Biochemist: The target is Vdis_0933, a UPF0147 protein from Thermoprotei: MFLYLIINDCSAKRSFLVVKNMSSRQTPGLSRDETDERIKQALYYLTRVVQDMGIPRNIRRAASEAVRVLMDPNMSPGLKASTVISILDEALADPNMPLFSRVIFWQVISLLEQIKDSV

The starting antibody Fv is: VH: QVQLVQSGAEVKKPGSSVKVSCKASGYTFTDLAMNWVRQAPGQGLEYLGIIVIKYNGTNYNEKFKGRVTITADKSTSTAYMELSSLRSEDTAVYYCARDSTEDGTESYPGGVWGQGTMVTVSS VL: DVVMTQSPLSLPVTLGQPASISCRSSQSLLNSYGGTGLYWFQQRPGQSPRRLIYQASNRTSGVPDRFSGSGSGTDFTLKISRVEAEDVGVYYCMQSGYDPYTFGQGTKLEIK

Co-folded model of the target and the binder:
Amino acid sequence: MFLYLIINDCSAKRSFLVVKNMSSRQTPGLSRDETDERIKQALYYLTRVVQDMGIPRNIRRAASEAVRVLMDPNMSPGLKASTVISILDEALADPNMPLFSRVIFWQVISLLEQIKDSV
Amino acid sequence: QVQLVQSGAEVKKPGSSVKVSCKASGYTFTDLAMNWVRQAPGQGLEYLGIIVIKYNGTNYNEKFKGRVTITADKSTSTAYMELSSLRSEDTAVYYCARDSTEDGTESYPGGVWGQGTMVTVSS
Amino acid sequence: DVVMTQSPLSLPVTLGQPASISCRSSQSLLNSYGGTGLYWFQQRPGQSPRRLIYQASNRTSGVPDRFSGSGSGTDFTLKISRVEAEDVGVYYCMQSGYDPYTFGQGTKLEIK
């Protein structure tokens, strides 16, 4: 629906095809397109967590709530970022969280901090 | 019936802080975000920020450079806006405004408004 | 910040006649979701604002059908098909597509 529209609008060379290694450089201040790209990447990572039945239910629930926030067309990007970071930080406090899902949540937080910092 | 009842008018000195309350009733407090907007005398509307109460997510207008803090107390169904380091140009009516749904699917800003709180900053 | 420019700023209207208020944004408000974060609010004298229109063209529940919104991209219009005495007040557009949310300067509608 809204996610599908964003994906279709950005599907060409803007779909995240990793340039083999992540750059250490961060751009101060993001354009609308760069903000949308980070949200799209976060959605991609979180949806994989939601769909993995090997991940504990409470972690999948946190990812699902984060996806719902990121897909809300009536939230500003800054509000989306702060809200999802709060959701994921609470989940990261679980000592039983599987390592691979923890890494995914850290990556999502890192993407969203770029939106929050550029505002 | 949904109501947002704000705290009473305040007179403050420059450099002090003010905390305006907004008590909600008639709905589930955590279901909908709360916005804060102000209006200087004879002027237009200016957005301050928002809280997503369910998740405690906040976002602020950077014009206020960390002077504004928005919080909520779920136990009393009350949202708060605190503005610090007050200046005379902060003299305004401060409104809380809840998001509302239409059709039960998405919510939109400013569906229900409090009555406003006059804050006067003078020496 | 996205600048919202309203025209006119003062709008005297004869009772029963139509009124039209323009709002222009400095950036396109069409988002990647296909929606438009443009809202219209009415503030009657001495009262809190009231939302009339959401998403550029949708009437908020309880708003009379003489109010309509239109436009897309950067140019938006609020129309009142027949102005009534209760329509006196200031009308504001607001955008939610960019941080921070911003309002137009307001249009004061008066009965002539």
């Amino acid at each position: 629906m809204f996610l599908y529209l964003i994906i279709n609008d950005c599907s060409a060379k803007r779909s995240f095809l990793v340039v083999k290694n992540m750059s250490s450089r961060q751009t101060p201040g993001l354009s609308r397109d760069e903000t949308d790209e980070r949200i799209k990447q976060a959605l991609y990572y979180l949806t994989r967590v939601v769909q993995d039945m090997g991940i504990p239910r409470n972690i999948r629930r946190a990812a699902s709530e984060a996806v719902r926030v990121l897909m809300d067309p009536n939230m500003s990007p800054g509000l989306k970022a702060s809200t999802v970071i709060s959701i994921l930080d609470e989940a990261l406090a679980d000592p039983n969280m599987p390592l691979f899902s923890r890494v995914i949540f850290w990556q999502v937080i890192s993407l969203l901090e770029q939106i929050k910092d550029s505002v | 019936q949904v109501q947002l009842v704000q705290s009473g008018a305040e007179v403050k000195k420059p450099g002090s802080s003010v905390k305006v309350s907004c008590k909600a009733s008639g709905y589930t407090f955590t279901d909908l975000a709360m916005n804060w907007v102000r209006q200087a005398p004879g002027q237009g509307l200016e957005y301050l920020g928002i809280i997503v109460i369910k998740y405690n997510g906040t976002n602020y207008n950077e014009k206020f450079k960390g002077r504004v803090t928005i919080t909520a107390d779920k136990s009393t169904s009350t949202a708060y806006m605190e503005l610090s380091s007050l200046r005379s140009e902060d003299t305004a009516v401060y409104y809380c405004a809840r998001d509302s749904t239409e059709d039960g699917t998405e919510s939109y800003p400013g569906g229900v408004w409090g009555q406003g709180t006059m804050v006067t900053v003078s020496s | 910040d996205v600048v919202m420019t309203q025209s006119p700023l003062s709008l005297p209207v004869t009772l029963g006649q139509p009124a039209s208020i323009s709002c222009r944004s400095s950036q396109s408000l069409l988002n990647s979701y296909g929606g438009t974060g443009l809202y219209w609010f009415q503030q009657r004298p001495g009262q809190s604002p009231r939302r009339l229109i959401y998403q550029a063209s949708n009437r908020t529940s309880g708003v009379p059908d003489r109010f309509s919104g239109s436009g897309s991209g950067t140019d938006f219009t609020l129309k009142i098909s027949r102005v009534e005495a209760e329509d006196v007040g200031v009308y504001y557009c607001m955008q939610s597509g960019y941080d921070p949310y911003t309002f137009g300067q307001g249009t004061k509608l008066e009965i002539k």

Where is the site?

Structural biologist: It spans a loop, D72 to S76, and nearby helical residues, including R32, D36, L79 and T83. Nothing here is measured: structures and binding effects are all predictions. Numbering is sequential along each chain; binder residues carry VH or VL, and the rest are the target's.

Biochemist: What does VH S107N + VL Y39P do?

Structural biologist: The VH S107 backbone hydrogen-bonds to N74, which VL Y39 grazes. Predicted binding is about the same, so the start remains the template, our best design so far. The proline makes no lasting contact, while the asparagine keeps the bond, presumably because it needs only backbone.

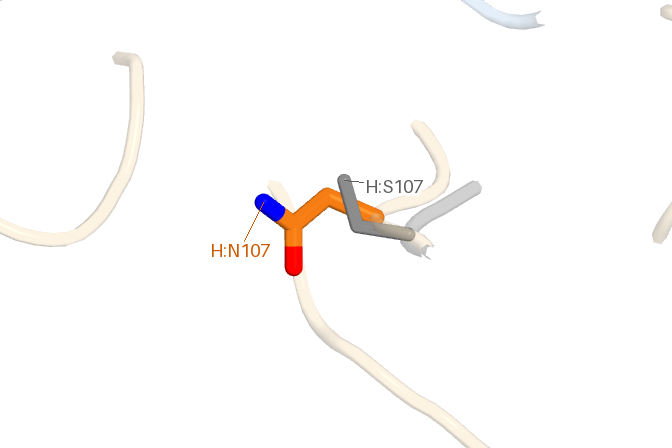
VH S107N, old side chain gray and new orange, with no target residue (blue in other close-ups) near enough to draw. Throughout, dashed lines are the polar contacts of just the one model drawn; a bond that most other predictions lack is treated as absent in the text.

Biochemist: And VL D99I, in CDR-L3?

Structural biologist: The aspartate hydrogen-bonds to S76 and the G78 backbone, and touches V119. Predicted binding is far weaker. The variant cannot be placed reliably, so its contacts are unknown, but isoleucine's side chain cannot accept those bonds, which probably explains the loss.

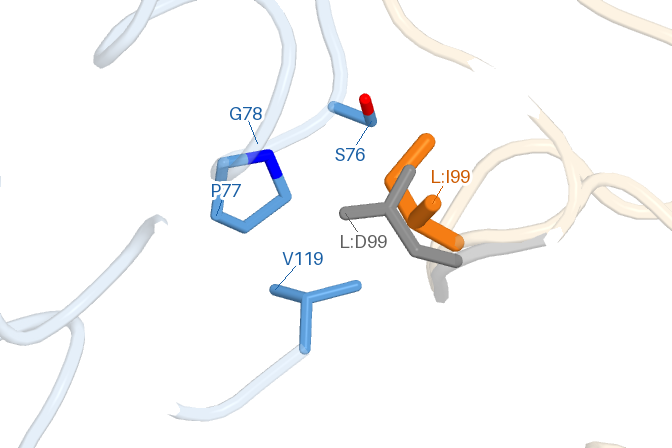
VL D99I, laid onto the template's pose beside S76, G78 and V119.

Biochemist: What about VH V52W, in CDR-H2?

Structural biologist: The valine rests against M75 and L79. This variant is a much poorer predicted binder. No trustworthy arrangement emerges; tryptophan may simply be too bulky for the space.

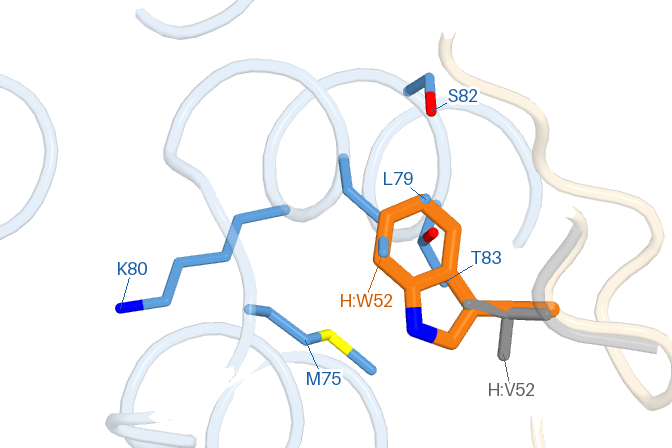
VH V52W, laid onto the template's pose near M75, L79 and T83.

Biochemist: How does VL Y33D fare?

Structural biologist: This CDR-L1 tyrosine touches F2, M71 and P73, and hydrogen-bonds to K80 and the L70 backbone. The mutation is predicted to be harmless, and the template stays. Aspartate only brushes P73, suggesting that the tyrosine's contacts add little overall.

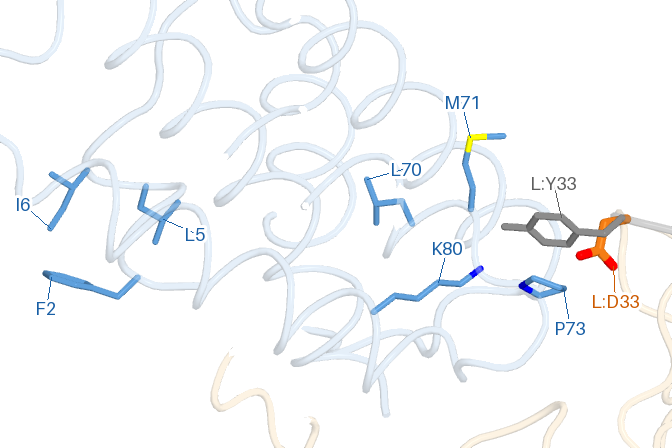
VL Y33D with L70, M71, P73 and K80.

Biochemist: And VL Y98R?

Structural biologist: This CDR-L3 tyrosine lies against R32 and hydrogen-bonds to it. The predicted effect is neutral, so it is not kept. Arginine still touches R32, perhaps offsetting repulsion between their like charges. Elsewhere, VL Y39 gains a hydrogen bond to N74 and VL Y33 loses its bond to K80.

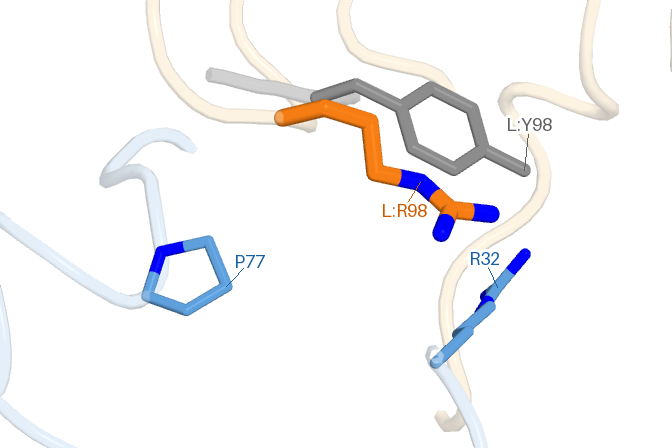
VL Y98R beside R32 and P77.

Biochemist: What happens with VH T58K?

Structural biologist: The threonine, in CDR-H2, hydrogen-bonds to S82 through its backbone. Predicted binding is far stronger, and this becomes the template. Lysine keeps that same bond, while VH S107 loses its bond to N74, so the contacts do not explain the gain.

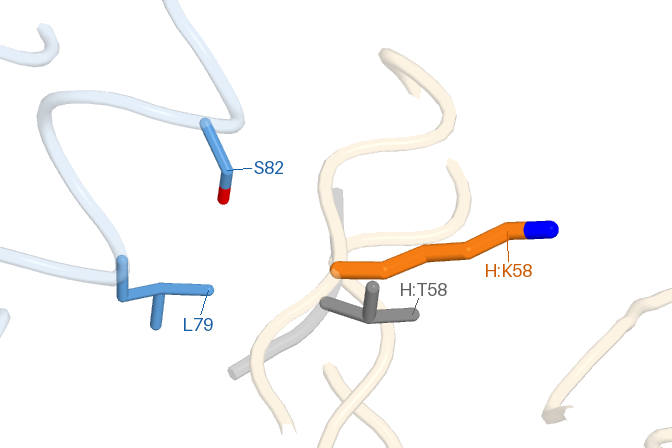
VH T58K with L79 and S82.

Biochemist: The next step is VH Y55M + VL Y33W. What follows?

Structural biologist: VH Y55 contacts E65, V69, T83 and I87, with a backbone hydrogen bond to S86; VL Y33 meets L70 through P73, and K80. The modelled interface holds level, and neither mutation is kept. Methionine preserves its predecessor's contacts, while tryptophan hydrogen-bonds to D36 and touches I39, L43 and P73. Losses elsewhere, VH V52 with T83 and VL N31 with P73, may cancel any benefit.

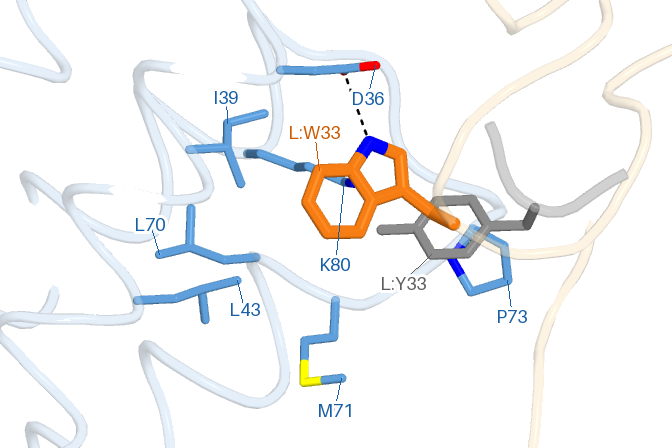
VL Y33W among D36, I39, L43 and P73.

Biochemist: What about VL G37L?

Structural biologist: This CDR-L1 glycine has no consistent contact with the target. The modelled interface improves, and the mutation joins the template. Leucine reaches N74, probably adding packing where there was no side chain.

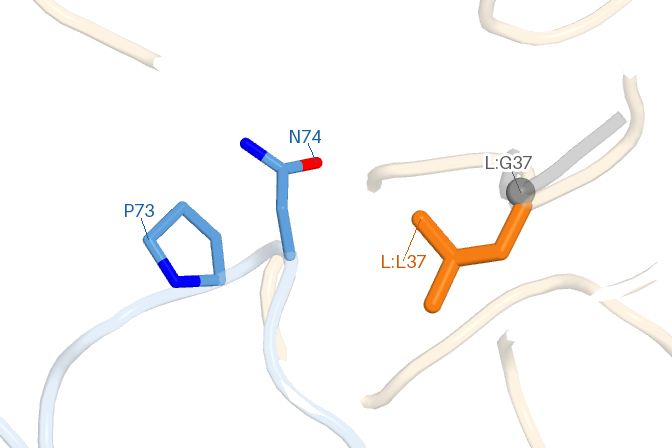
VL G37L beside P73 and N74.

Biochemist: And VH E106Y + VL G35V?

Structural biologist: The CDR-H3 glutamate touches P73 and hydrogen-bonds to N74; the CDR-L1 glycine has no stable partner. The pair is predicted to be helpful, and both carry forward. Tyrosine gives up the bond but lies against D72 and P73, and valine also meets P73. Covering the proline's nonpolar ring may be the reason, though neither mutation can be credited alone.

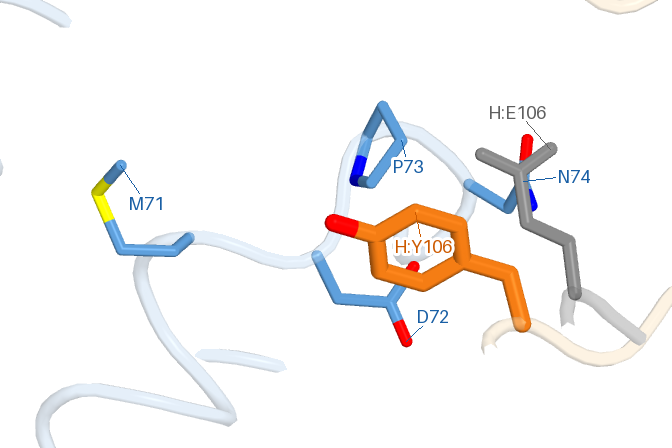
VH E106Y with D72, P73 and N74.

Biochemist: What does VH G57D do?

Structural biologist: This CDR-H2 glycine skims L79, S82 and T83. The modelled interface deteriorates sharply, so the template stands. Aspartate hydrogen-bonds to S82 and T83, and VH K54 gains a salt bridge to E65. However, VH V52 loses T83, and VH Y55 loses V69 and S86. The added side chain seems to unseat the loop, costing more than the new bonds repay.

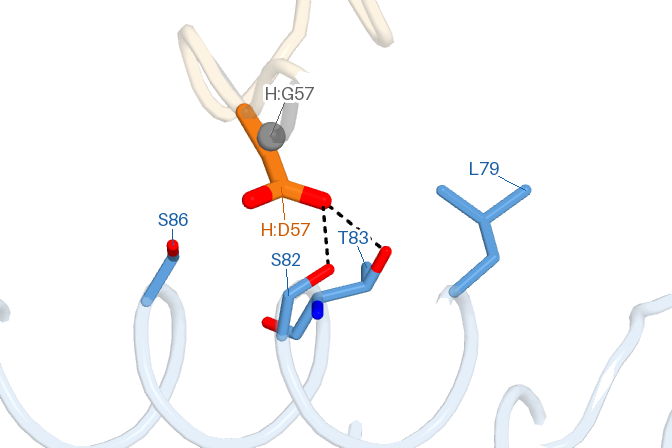
VH G57D near S82 and T83, with the template laid onto the new pose.

Biochemist: How about VH Y106H?

Structural biologist: The tyrosine covers D72 and P73. Predicted binding hardly moves, and tyrosine stays. Histidine retains only P73, so a smaller ring apparently suffices.

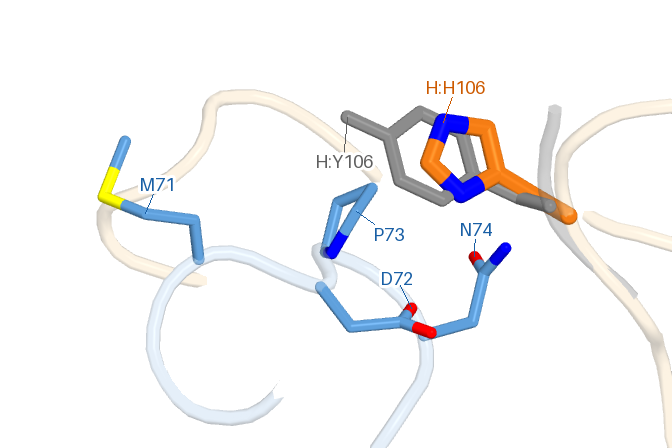
VH Y106H beside D72 and P73.

Biochemist: And VL S28R?

Structural biologist: This CDR-L1 serine just brushes R32. The predicted effect is neutral, leaving the template unchanged. Arginine makes equally little contact, probably because the position is peripheral.

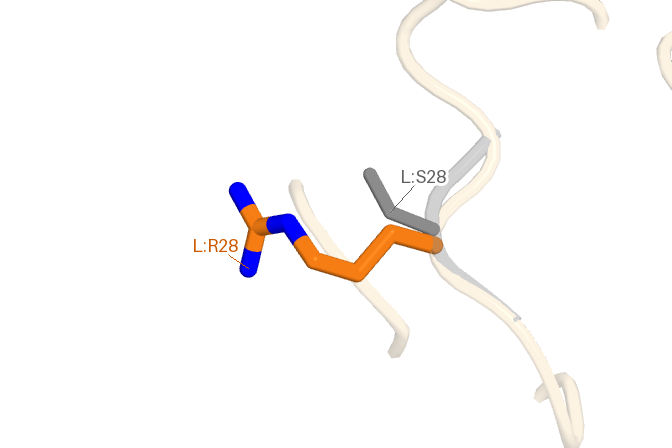
VL S28R, with the template laid onto the new pose and no target residue near enough to draw.

Biochemist: What comes of VH Y106F + VL S28D?

Structural biologist: Again, the tyrosine covers D72 and P73, and the serine grazes R32. This step is predicted to be harmless, but is not adopted. Phenylalanine keeps the ring's contacts, suggesting the hydroxyl is dispensable. Aspartate hydrogen-bonds to R32 through its backbone, without a salt bridge.

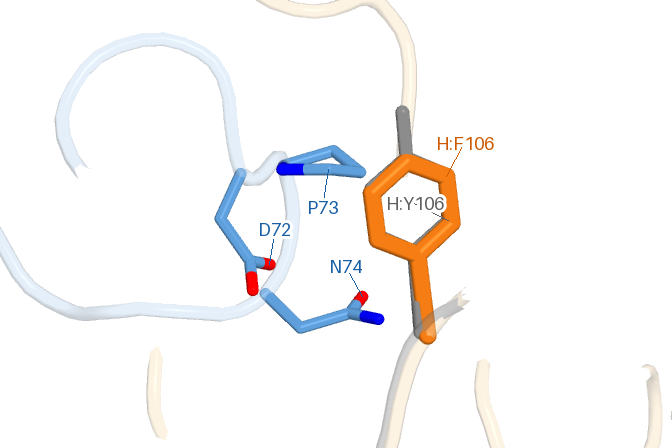
VH Y106F near D72 and P73, with the template laid onto the new pose.

Biochemist: And VL Y101I, in CDR-L3?

Structural biologist: The tyrosine lightly touches S76 and L79. The variant is a comparable predicted binder, so the template stays. Isoleucine makes no steady contact, while VL Y98 settles against R32; those light touches probably matter little.

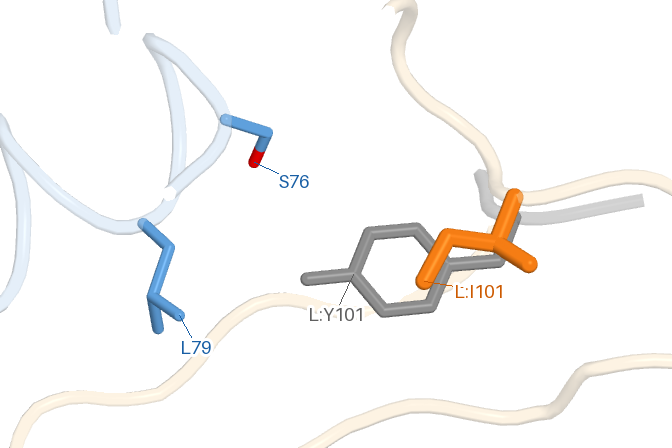
VL Y101I with S76 and L79.

Biochemist: How does VL Y33F fare?

Structural biologist: The tyrosine hydrogen-bonds to K80 and the L70 backbone, and touches M71 and P73. Predicted binding is essentially unchanged, and tyrosine stays. Phenylalanine keeps the packing without the bonds, which look dispensable, as the aspartate and tryptophan variants also suggest.

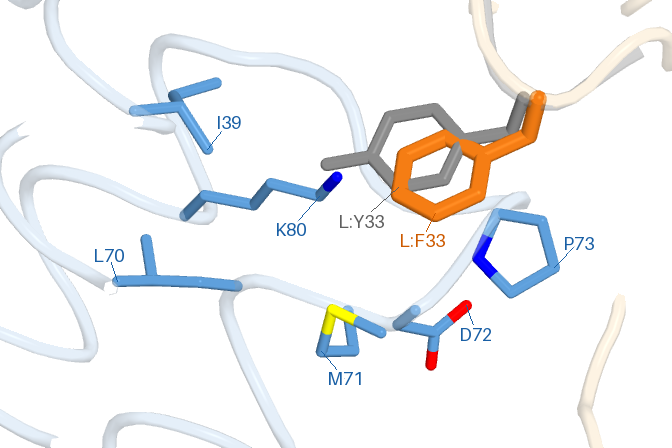
VL Y33F among L70, M71, P73 and K80.

Biochemist: What about VH V52N + VH N56G?

Structural biologist: The valine sits against L79 and T83, and VH N56 skims S86. The predicted effect is negative, so both are dropped. The new asparagine keeps only T83, glycine has no lasting contact, and VH Y55 loses V69, although VL Y101 gains S76. A polar amide may suit L79 poorly, or glycine may loosen the loop; this step cannot separate them.

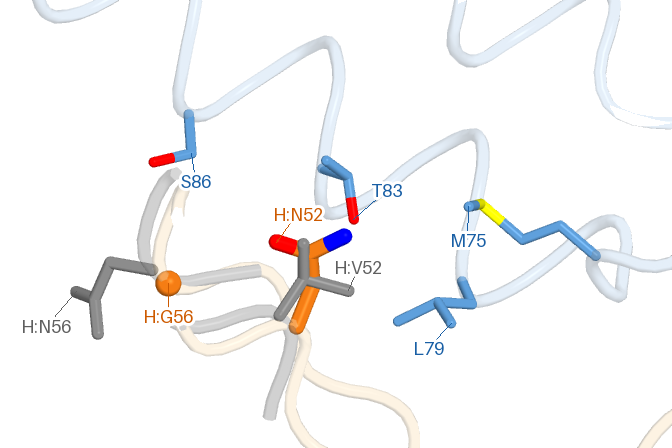
VH V52N + VH N56G with M75, L79, T83 and S86.

Biochemist: Which design ranks highest overall?

Structural biologist: The one carrying VH T58K + VH E106Y + VL G35V + VL G37L. It is a far better predicted binder than the start, with a confidently modelled interface: VH: QVQLVQSGAEVKKPGSSVKVSCKASGYTFTDLAMNWVRQAPGQGLEYLGIIVIKYNGKNYNEKFKGRVTITADKSTSTAYMELSSLRSEDTAVYYCARDSTEDGTYSYPGGVWGQGTMVTVSS VL: DVVMTQSPLSLPVTLGQPASISCRSSQSLLNSYGVTLLYWFQQRPGQSPRRLIYQASNRTSGVPDRFSGSGSGTDFTLKISRVEAEDVGVYYCMQSGYDPYTFGQGTKLEIK

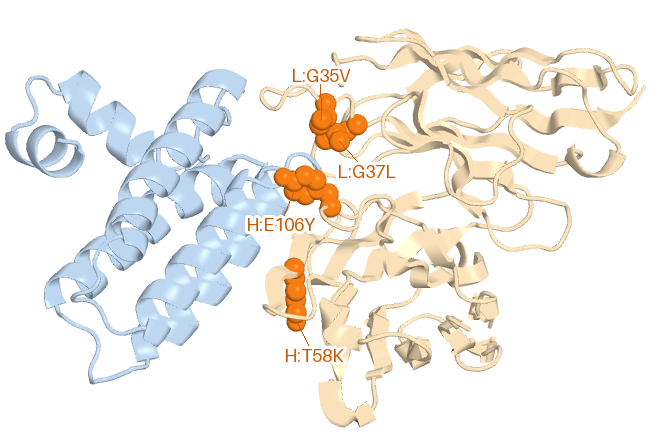
The final complex, target pale blue and binder pale orange, with side chains that differ from the start as orange spheres.

Biochemist: So what does this target want from a binder?

Structural biologist: The predictions favor aspartate at VL 99, bonding to S76 and the G78 backbone, and a CDR-H2 seated closely against the helix bearing L79 and T83. That means compact, nonpolar valine at VH 52, a large packing residue such as tyrosine or methionine at VH 55, and glycine at VH 57. Lysine at VH 58 is strongly favored, for unclear reasons.

Around P73 and N74, they favor added packing: leucine at VL 37, and valine at VL 35 together with a ring at VH 106. VL 28, VL 33, VL 98 and VL 101 tolerate the replacements tried. The predictions argue against a hydrophobic replacement at VL 99, bulk at VH 52, asparagine there paired with glycine at VH 56, and aspartate at VH 57, despite its extra hydrogen bonds.